Minibinder design against a Cro/CI family transcriptional regulator from Bacillota

Target sequence: MRKKKKSSFESSIHVYRAMARMTQQDLANRVGVSRQTIIQLERNKYNPSLLLAHDIANVFGVTIDDVFTFKETLNDDVEQEA

Starting binder sequence: NLREILEVMQERLAKLFRAYKKRRKLLRKGGKNNPDLVRKYRAHKRKLYRLASFVDVLTEAVEEEEREEEEEEEEEQ

Modelled complex:
Amino acid sequence: MRKKKKSSFESSIHVYRAMARMTQQDLANRVGVSRQTIIQLERNKYNPSLLLAHDIANVFGVTIDDVFTFKETLNDDVEQEA
Amino acid sequence: NLREILEVMQERLAKLFRAYKKRRKLLRKGGKNNPDLVRKYRAHKRKLYRLASFVDVLTEAVEEEEREEEEEEEEEQ
Repeated sequence: MRKKKKSSFESSIHVYRAMARMTQQDLANRVGVSRQTIIQLERNKYNPSLLLAHDIANVFGVTIDDVFTFKETLNDDVEQEA
Repeated sequence: NLREILEVMQERLAKLFRAYKKRRKLLRKGGKNNPDLVRKYRAHKRKLYRLASFVDVLTEAVEEEEREEEEEEEEEQ
């Protein structure tokens, strides 16, 4: 099945954690989820709820858009038309 | 010395991240139509992510040392 054009995103959580000297467990504790949930978010295997995404962004003092990047809008794939 | 290395690498990561945010802002303002800017952005993002992964490894190592120090202090009491 060929890749379809639709909205998707990936997280930069692991970058923000590294800058804050924060482990996966530390972040999980701050936002009230399991460490496994943070692992899955960093692997882009989990779409967080809006509230969870908001809480994560708040931990780092940034917006949801700063942490979660829509691939379609940044041409992360080799598509010639955005 | 592991903590000193971690501190240095975190400072470098913060600088690289600020540059990354500037490049991302330029792309959002209209740089998406320029393939060279997109390519530079992706290369910079890759460098950022590699440094962040390295810092993450260092963070785990420092946390392990702190856990071992804490355990030794508790046993000495």

All structures and binding changes described here are computed predictions, not experimental measurements.

The first candidate swaps the binder's alanine 52 to aspartate and glutamate 66 to lysine, and computed binding goes down sharply. No reliable complex emerges. In the starting design, Ala52 on helix 2 rests against the target's His14 and Val15, where a charge probably fits poorly. The other swap replaces a salt bridge to the target's Arg21 with a like charge, so either could be responsible.

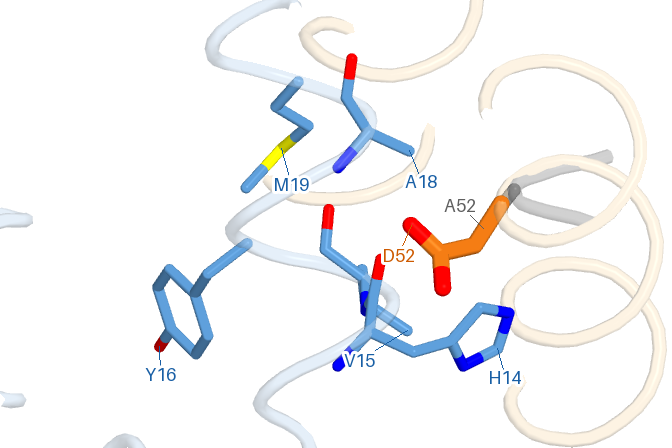
Alanine 52 to aspartate, overlaid on the parent pose near target His14, Val15 and Ala18, with the old side chain gray, the new one orange and target residues blue. In every panel, a dashed line is a polar contact in that particular model; some don't hold up in repeat predictions, and the text doesn't count them.

Swapping leucine 13 to phenylalanine and arginine 24 to asparagine, both on helix 1, gives a large predicted loss. Leu13 lies against the target's Ala18 and Met19, where a ring may be too bulky, while Arg24 only grazes the target's Asp65, Asp66 and Thr69. The candidate cannot be placed with confidence, leaving the cause open.

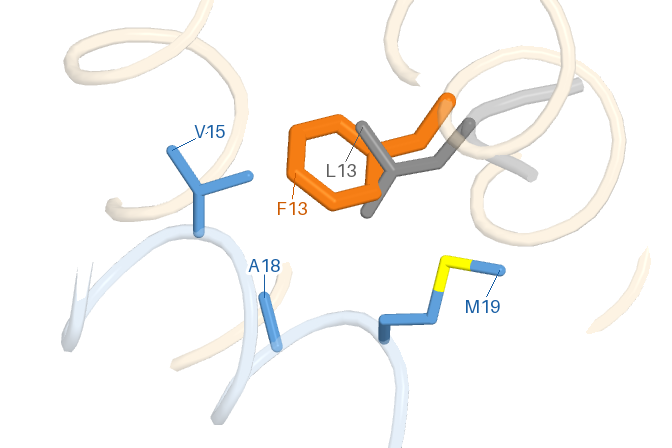
Leucine 13 to phenylalanine beside target Val15, Ala18 and Met19.

Arginine 42 to lysine is predicted to be tolerated, with no real change. Arg42 on helix 2 merely brushes the target's Asp76, Asp77 and Val78, and lysine keeps the charge without any lasting contact. That touch seems to contribute little, and the starting design remains the parent sequence.

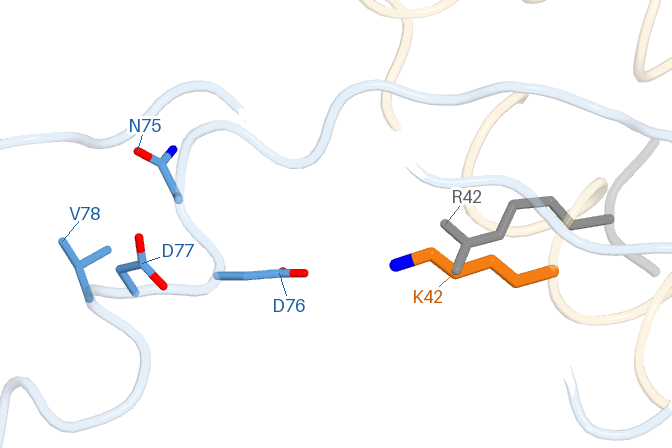
Arginine 42 to lysine near target Asp76, Asp77 and Val78.

With alanine 14 to methionine, alanine 52 to lysine and glutamate 63 to tryptophan, predicted affinity falls steeply. The binding mode becomes uncertain. Binder Ala14 had only skimmed the target's Met19, and Glu63 sat near the like-charged target Asp26. Both charges tried at position 52 accompany large losses, suggesting that the surface at target His14 and Val15 prefers a small nonpolar partner.

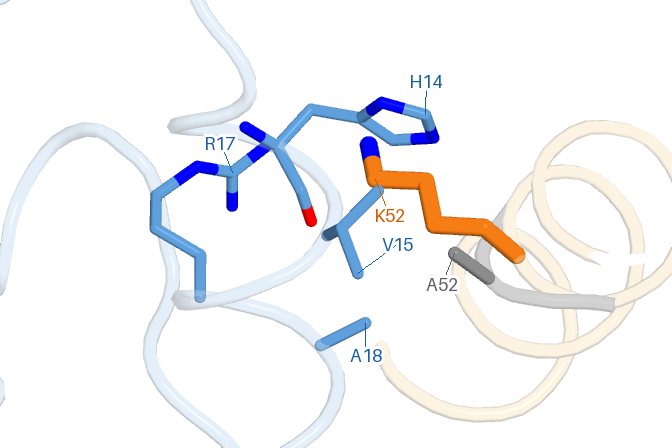
Alanine 52 to lysine, overlaid on the parent pose by target His14, Val15, Arg17 and Ala18.

The combination of arginine 42 to tyrosine and threonine 59 to glutamate is computed to be unfavorable. Thr59 on helix 2 leans on the target's Arg21. Glutamate might seem a natural partner for arginine, but no dependable pose supports that pairing. Lost packing at position 59 is a possible cause, as is the new ring at 42.

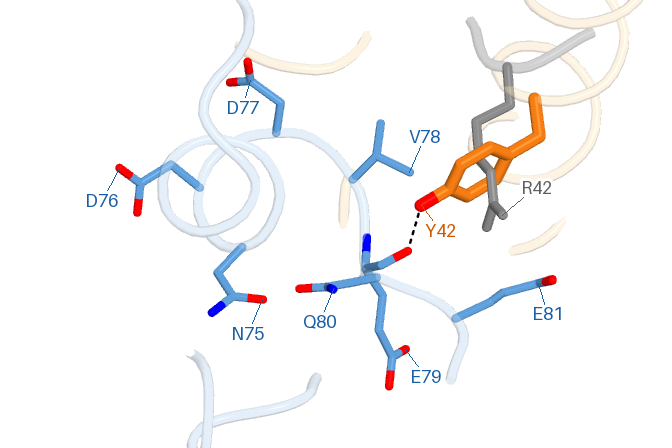
Arginine 42 to tyrosine alongside the target stretch from Asn75 to Glu81.

Glutamate 7 to aspartate together with lysine 21 to tyrosine brings a large predicted gain. Neither original helix 1 residue held a stable contact. Now Asp7 forms a salt bridge with the target's Arg21, and binder Tyr21 lies against the target's Asp66 and hydrogen-bonds to it. Binder Gln10 also engages target Arg21, and Arg24 bonds to the backbone of target Asp65, although binder Glu66 loses its bridge to Arg21. The pair may help by securing helix 1 at separate points, and this candidate becomes the parent sequence.

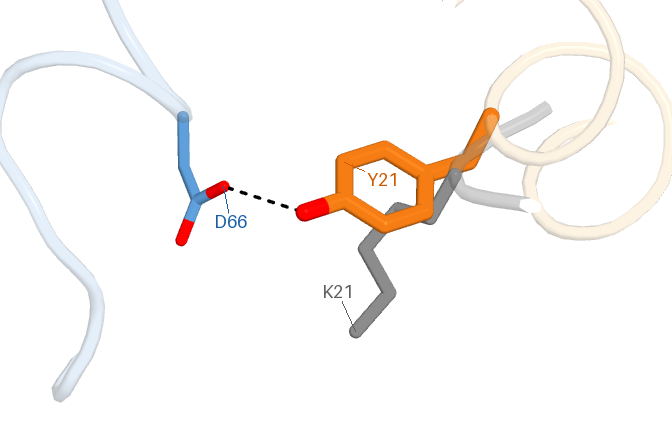
Lysine 21 to tyrosine beside target Asp66.

Computed binding goes down when the next candidate swaps arginine 24 to lysine, tyrosine 41 to phenylalanine and arginine 42 to lysine. Lys24 keeps the hydrogen bonds to the target's Asp65 backbone and Thr69, and adds one to the Asp66 backbone. Position 41 stays out of contact, while position 42 lets go of the target's Glu79. These contacts do not clearly explain the loss.

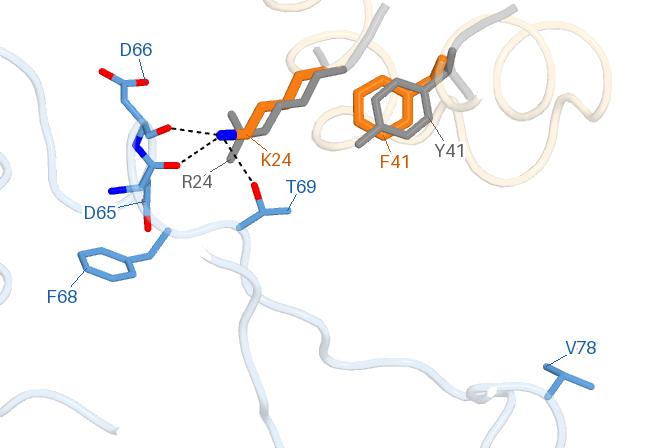
Arginine 24 to lysine and tyrosine 41 to phenylalanine, with target Asp65, Asp66, Thr69 and Val78.

Threonine 59 to isoleucine is predicted to be advantageous. Threonine rested on the target's Arg21, whereas isoleucine covers Ala18 as well. A larger, nonpolar branched side chain probably fits better against the alanine methyl and the hydrocarbon stem of arginine, which is consistent with the earlier glutamate result. Ile59 joins the parent sequence.

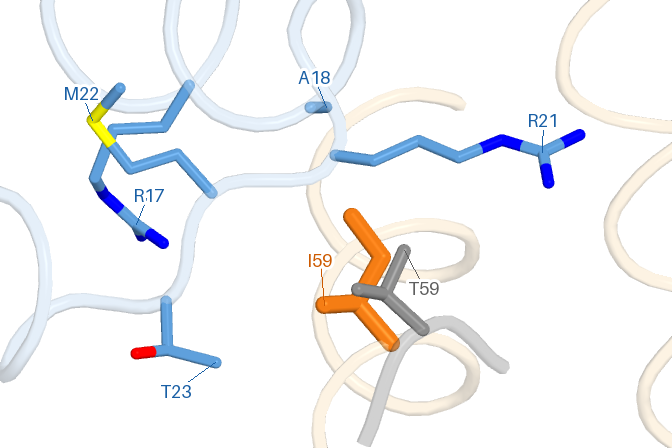
Threonine 59 to isoleucine among target Arg17, Ala18, Arg21 and Thr23.

Tyrosine 20 to lysine with aspartate 56 to tyrosine is computed to be strongly unfavorable. No convincing complex forms. Tyr20 had only a glancing contact with the target's Thr69, but Asp56 on helix 2 made a salt bridge with the target's Arg17. Trading that charge for a bulky ring is the likelier cause.

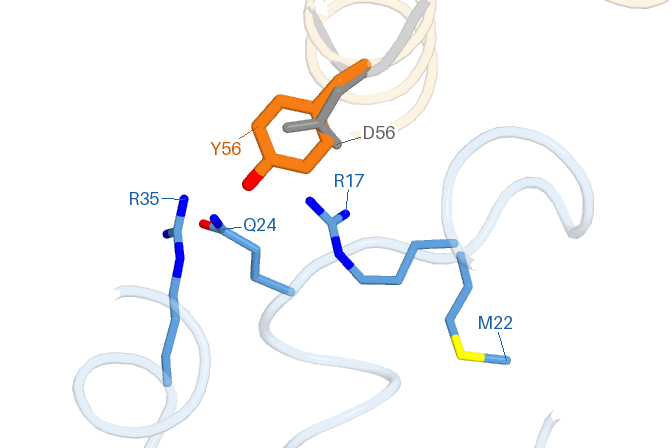
Aspartate 56 to tyrosine, overlaid on the parent pose near target Arg17, Met22, Gln24 and Arg35.

Leucine 6 to histidine leaves predicted affinity essentially level. Either side chain lies against the target's Arg21, though binder Gln10 loses its hydrogen bond to that residue. This spot early in helix 1 appears permissive, and the parent sequence keeps leucine.

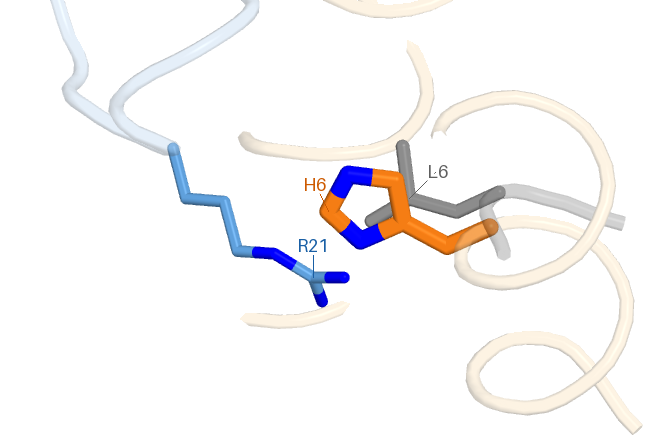
Leucine 6 to histidine beside target Arg21.

For glutamine 10 to histidine, tyrosine 49 to phenylalanine and glutamate 63 to arginine, computed binding goes up. Binder His10 keeps the hydrogen bond to the target's Ala18 backbone, gives up the one to Arg21, and both bonds to the Met19 backbone and nestles against that residue. Phe49 loses the hydrogen bond to target Glu10 but still covers Glu10, His14 and Val15, adding contact with Ser12 and a backbone hydrogen bond with His14. Arg63 turns a likely repulsion from target Asp26 into a salt bridge and bonds to the target's Arg21 backbone. Elsewhere, Arg42 bonds to the target's Asp76 backbone and Leu6 leaves Arg21. The credit cannot be divided, and all three swaps enter the parent sequence.

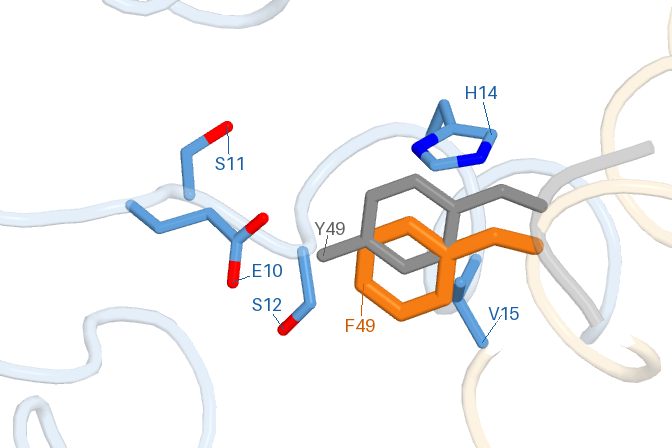
Tyrosine 49 to phenylalanine with target Glu10, Ser12, His14 and Val15.

Aspartate 7 to tyrosine, arginine 42 to phenylalanine and arginine 63 to phenylalanine are together predicted to be very damaging. The binder shifts, and none of the rings finds a lasting partner. The salt bridges to the target's Arg21 and Asp26 vanish, along with the bond to its Asp76 backbone. Aromatic bulk apparently cannot replace these polar links.

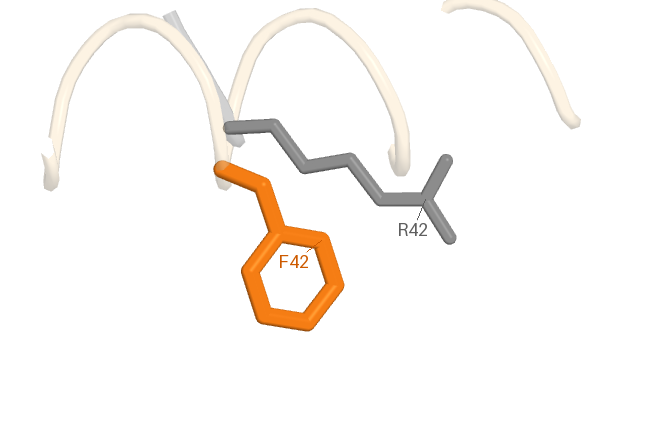
Arginine 42 to phenylalanine, with the earlier binder overlaid on the new pose and no target residue close enough to draw.

Swapping glutamate 11 to alanine and leucine 37 to alanine is computed to be about neutral. Neither position holds onto the target before or after. Arg42 loses its bond to the target's Asp76 backbone, which suggests that this link is dispensable. The parent sequence is unchanged.

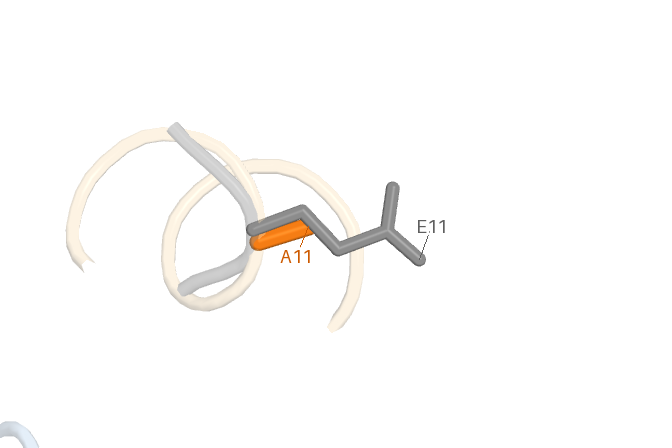
Glutamate 11 to alanine, with no target residue close enough to draw.

Predicted affinity falls a long way with valine 55 to alanine and aspartate 56 to asparagine. No trustworthy pose remains. Alanine offers less surface than Val55 did to the target's Ala18, and asparagine keeps the shape of Asp56 without the charge that paired with target Arg17. Either change could loosen helix 2.

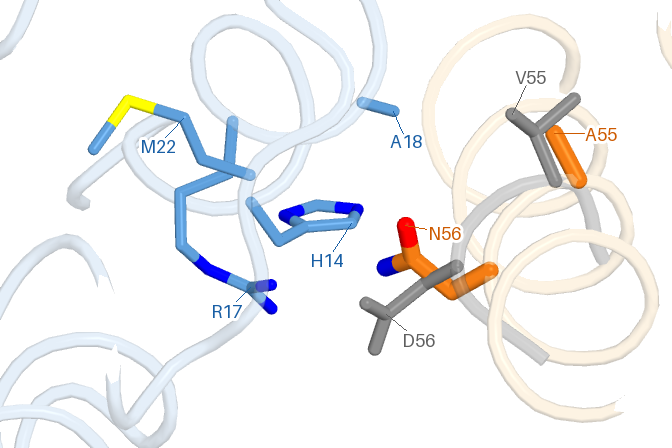
Valine 55 to alanine and aspartate 56 to asparagine, overlaid on the parent pose by target His14, Arg17 and Ala18.

Arginine 24 to leucine plus phenylalanine 49 to glutamate yields a predicted loss. Leucine cannot make the salt bridge that Arg24 now has with target Asp66, nor its hydrogen bonds to Asp65 and Thr69. Glu49 only skirts the patch the ring covered, and probably sits poorly near the target's Glu10. Ile59 also slips off target Ala18. New contacts from binder Tyr20, Arg28 and Tyr41 apparently do not compensate.

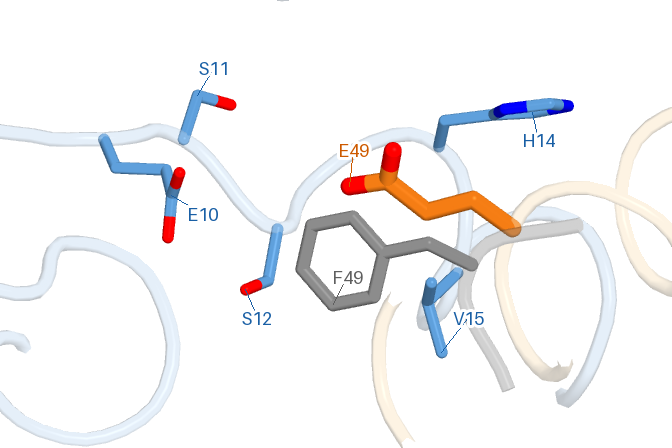
Phenylalanine 49 to glutamate near target Glu10, Ser11, His14 and Val15.

The candidate with arginine 24 to methionine, arginine 28 to asparagine and lysine 29 to leucine shows a large predicted loss. Its placement is unreliable. Lys29 had no regular partner, but Arg24 and Arg28 formed salt bridges with the target's Asp66 and Asp65, respectively. Stripping positive charge from opposite this acidic patch is a plausible cause.

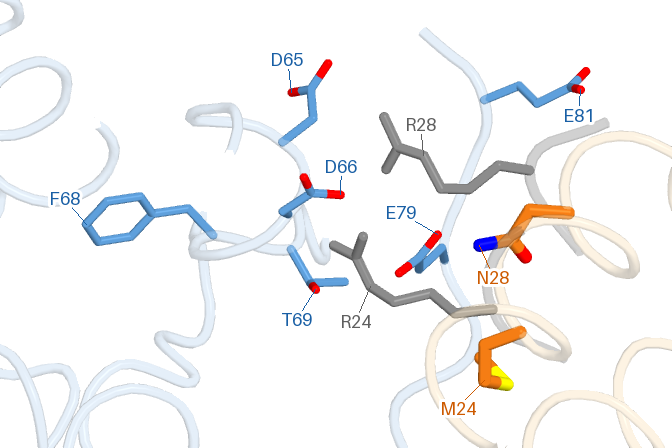
Arginine 24 to methionine and arginine 28 to asparagine, overlaid on the parent pose near target Asp65, Asp66 and Thr69.

Lysine 25 to arginine with aspartate 56 to asparagine is predicted to be severely damaging. The complex is again poorly defined. Because Lys25 had no persistent contact and its swap is conservative, suspicion falls on the lost salt bridge from Asp56 to the target's Arg17.

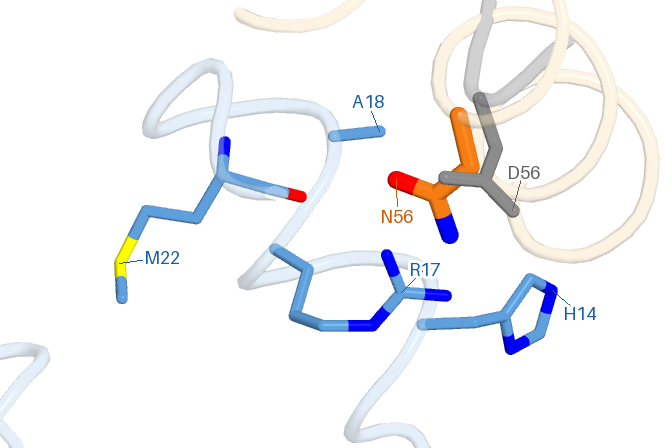
Aspartate 56 to asparagine, overlaid on the parent pose near target His14, Arg17 and Met22.

After swapping aspartate 7 to leucine, serine 53 to leucine and aspartate 56 to glutamate, computed binding goes down markedly. No credible pose results. Leu7 cannot form the salt bridge to target Arg21, and Leu53 adds bulk where serine just reached target His14. Glu56 keeps its charge but may be too long to pair well with target Arg17, though the other swaps obscure this.

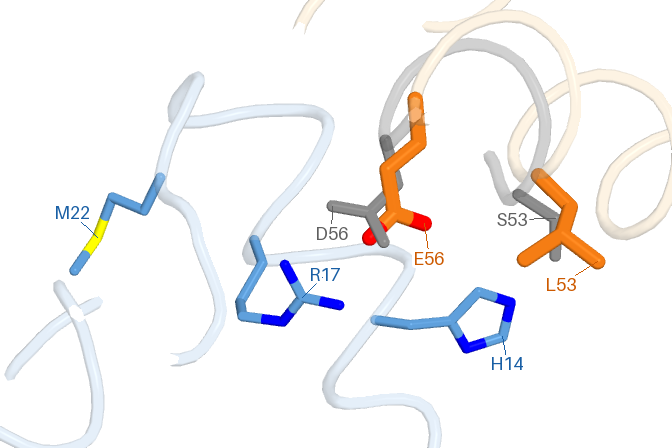
Serine 53 to leucine and aspartate 56 to glutamate, overlaid on the parent pose by target His14, Arg17 and Met22.

The best design overall carries Asp7, His10, Tyr21, Phe49, Ile59 and Arg63. Its interface is confidently modelled, and its predicted binding is far better than that of the starting design.

Final binder sequence: NLREILDVMHERLAKLFRAYYKRRKLLRKGGKNNPDLVRKYRAHKRKLFRLASFVDVLIEAVREEEREEEEEEEEEQ

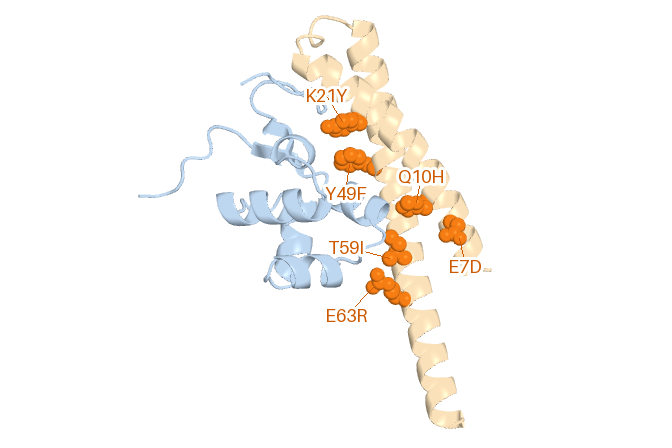
The final complex, with the target pale blue, the binder pale orange and side chains that differ from the start as orange spheres.

The predictions favor a nonpolar center ringed by matched charges. Binder Leu13, Phe17, Leu48, Phe49, Ala52, Val55 and Ile59 cover the target helix from His14 to Met19, with His10 bonding to its backbone. The preferred side chains are small at 52, aromatic at 49, and branched and nonpolar at 59. Around them, binder Asp7 and Asp56 meet target Arg21 and Arg17, binder Arg63 meets target Asp26, and binder Lys45 meets target Glu10. Binder Tyr21, Arg24 and Arg28 hold the acidic patch at target Asp65 and Asp66.

The predictions argue against charges at binder positions 49, 52 and 59, against giving up Asp7 or Arg63, and against replacing Arg24 or Asp56, even with a similar residue. Most of this evidence comes from combined swaps, so individual preferences remain inferences. Binder positions 6, 11 and 37 appear to leave room for change.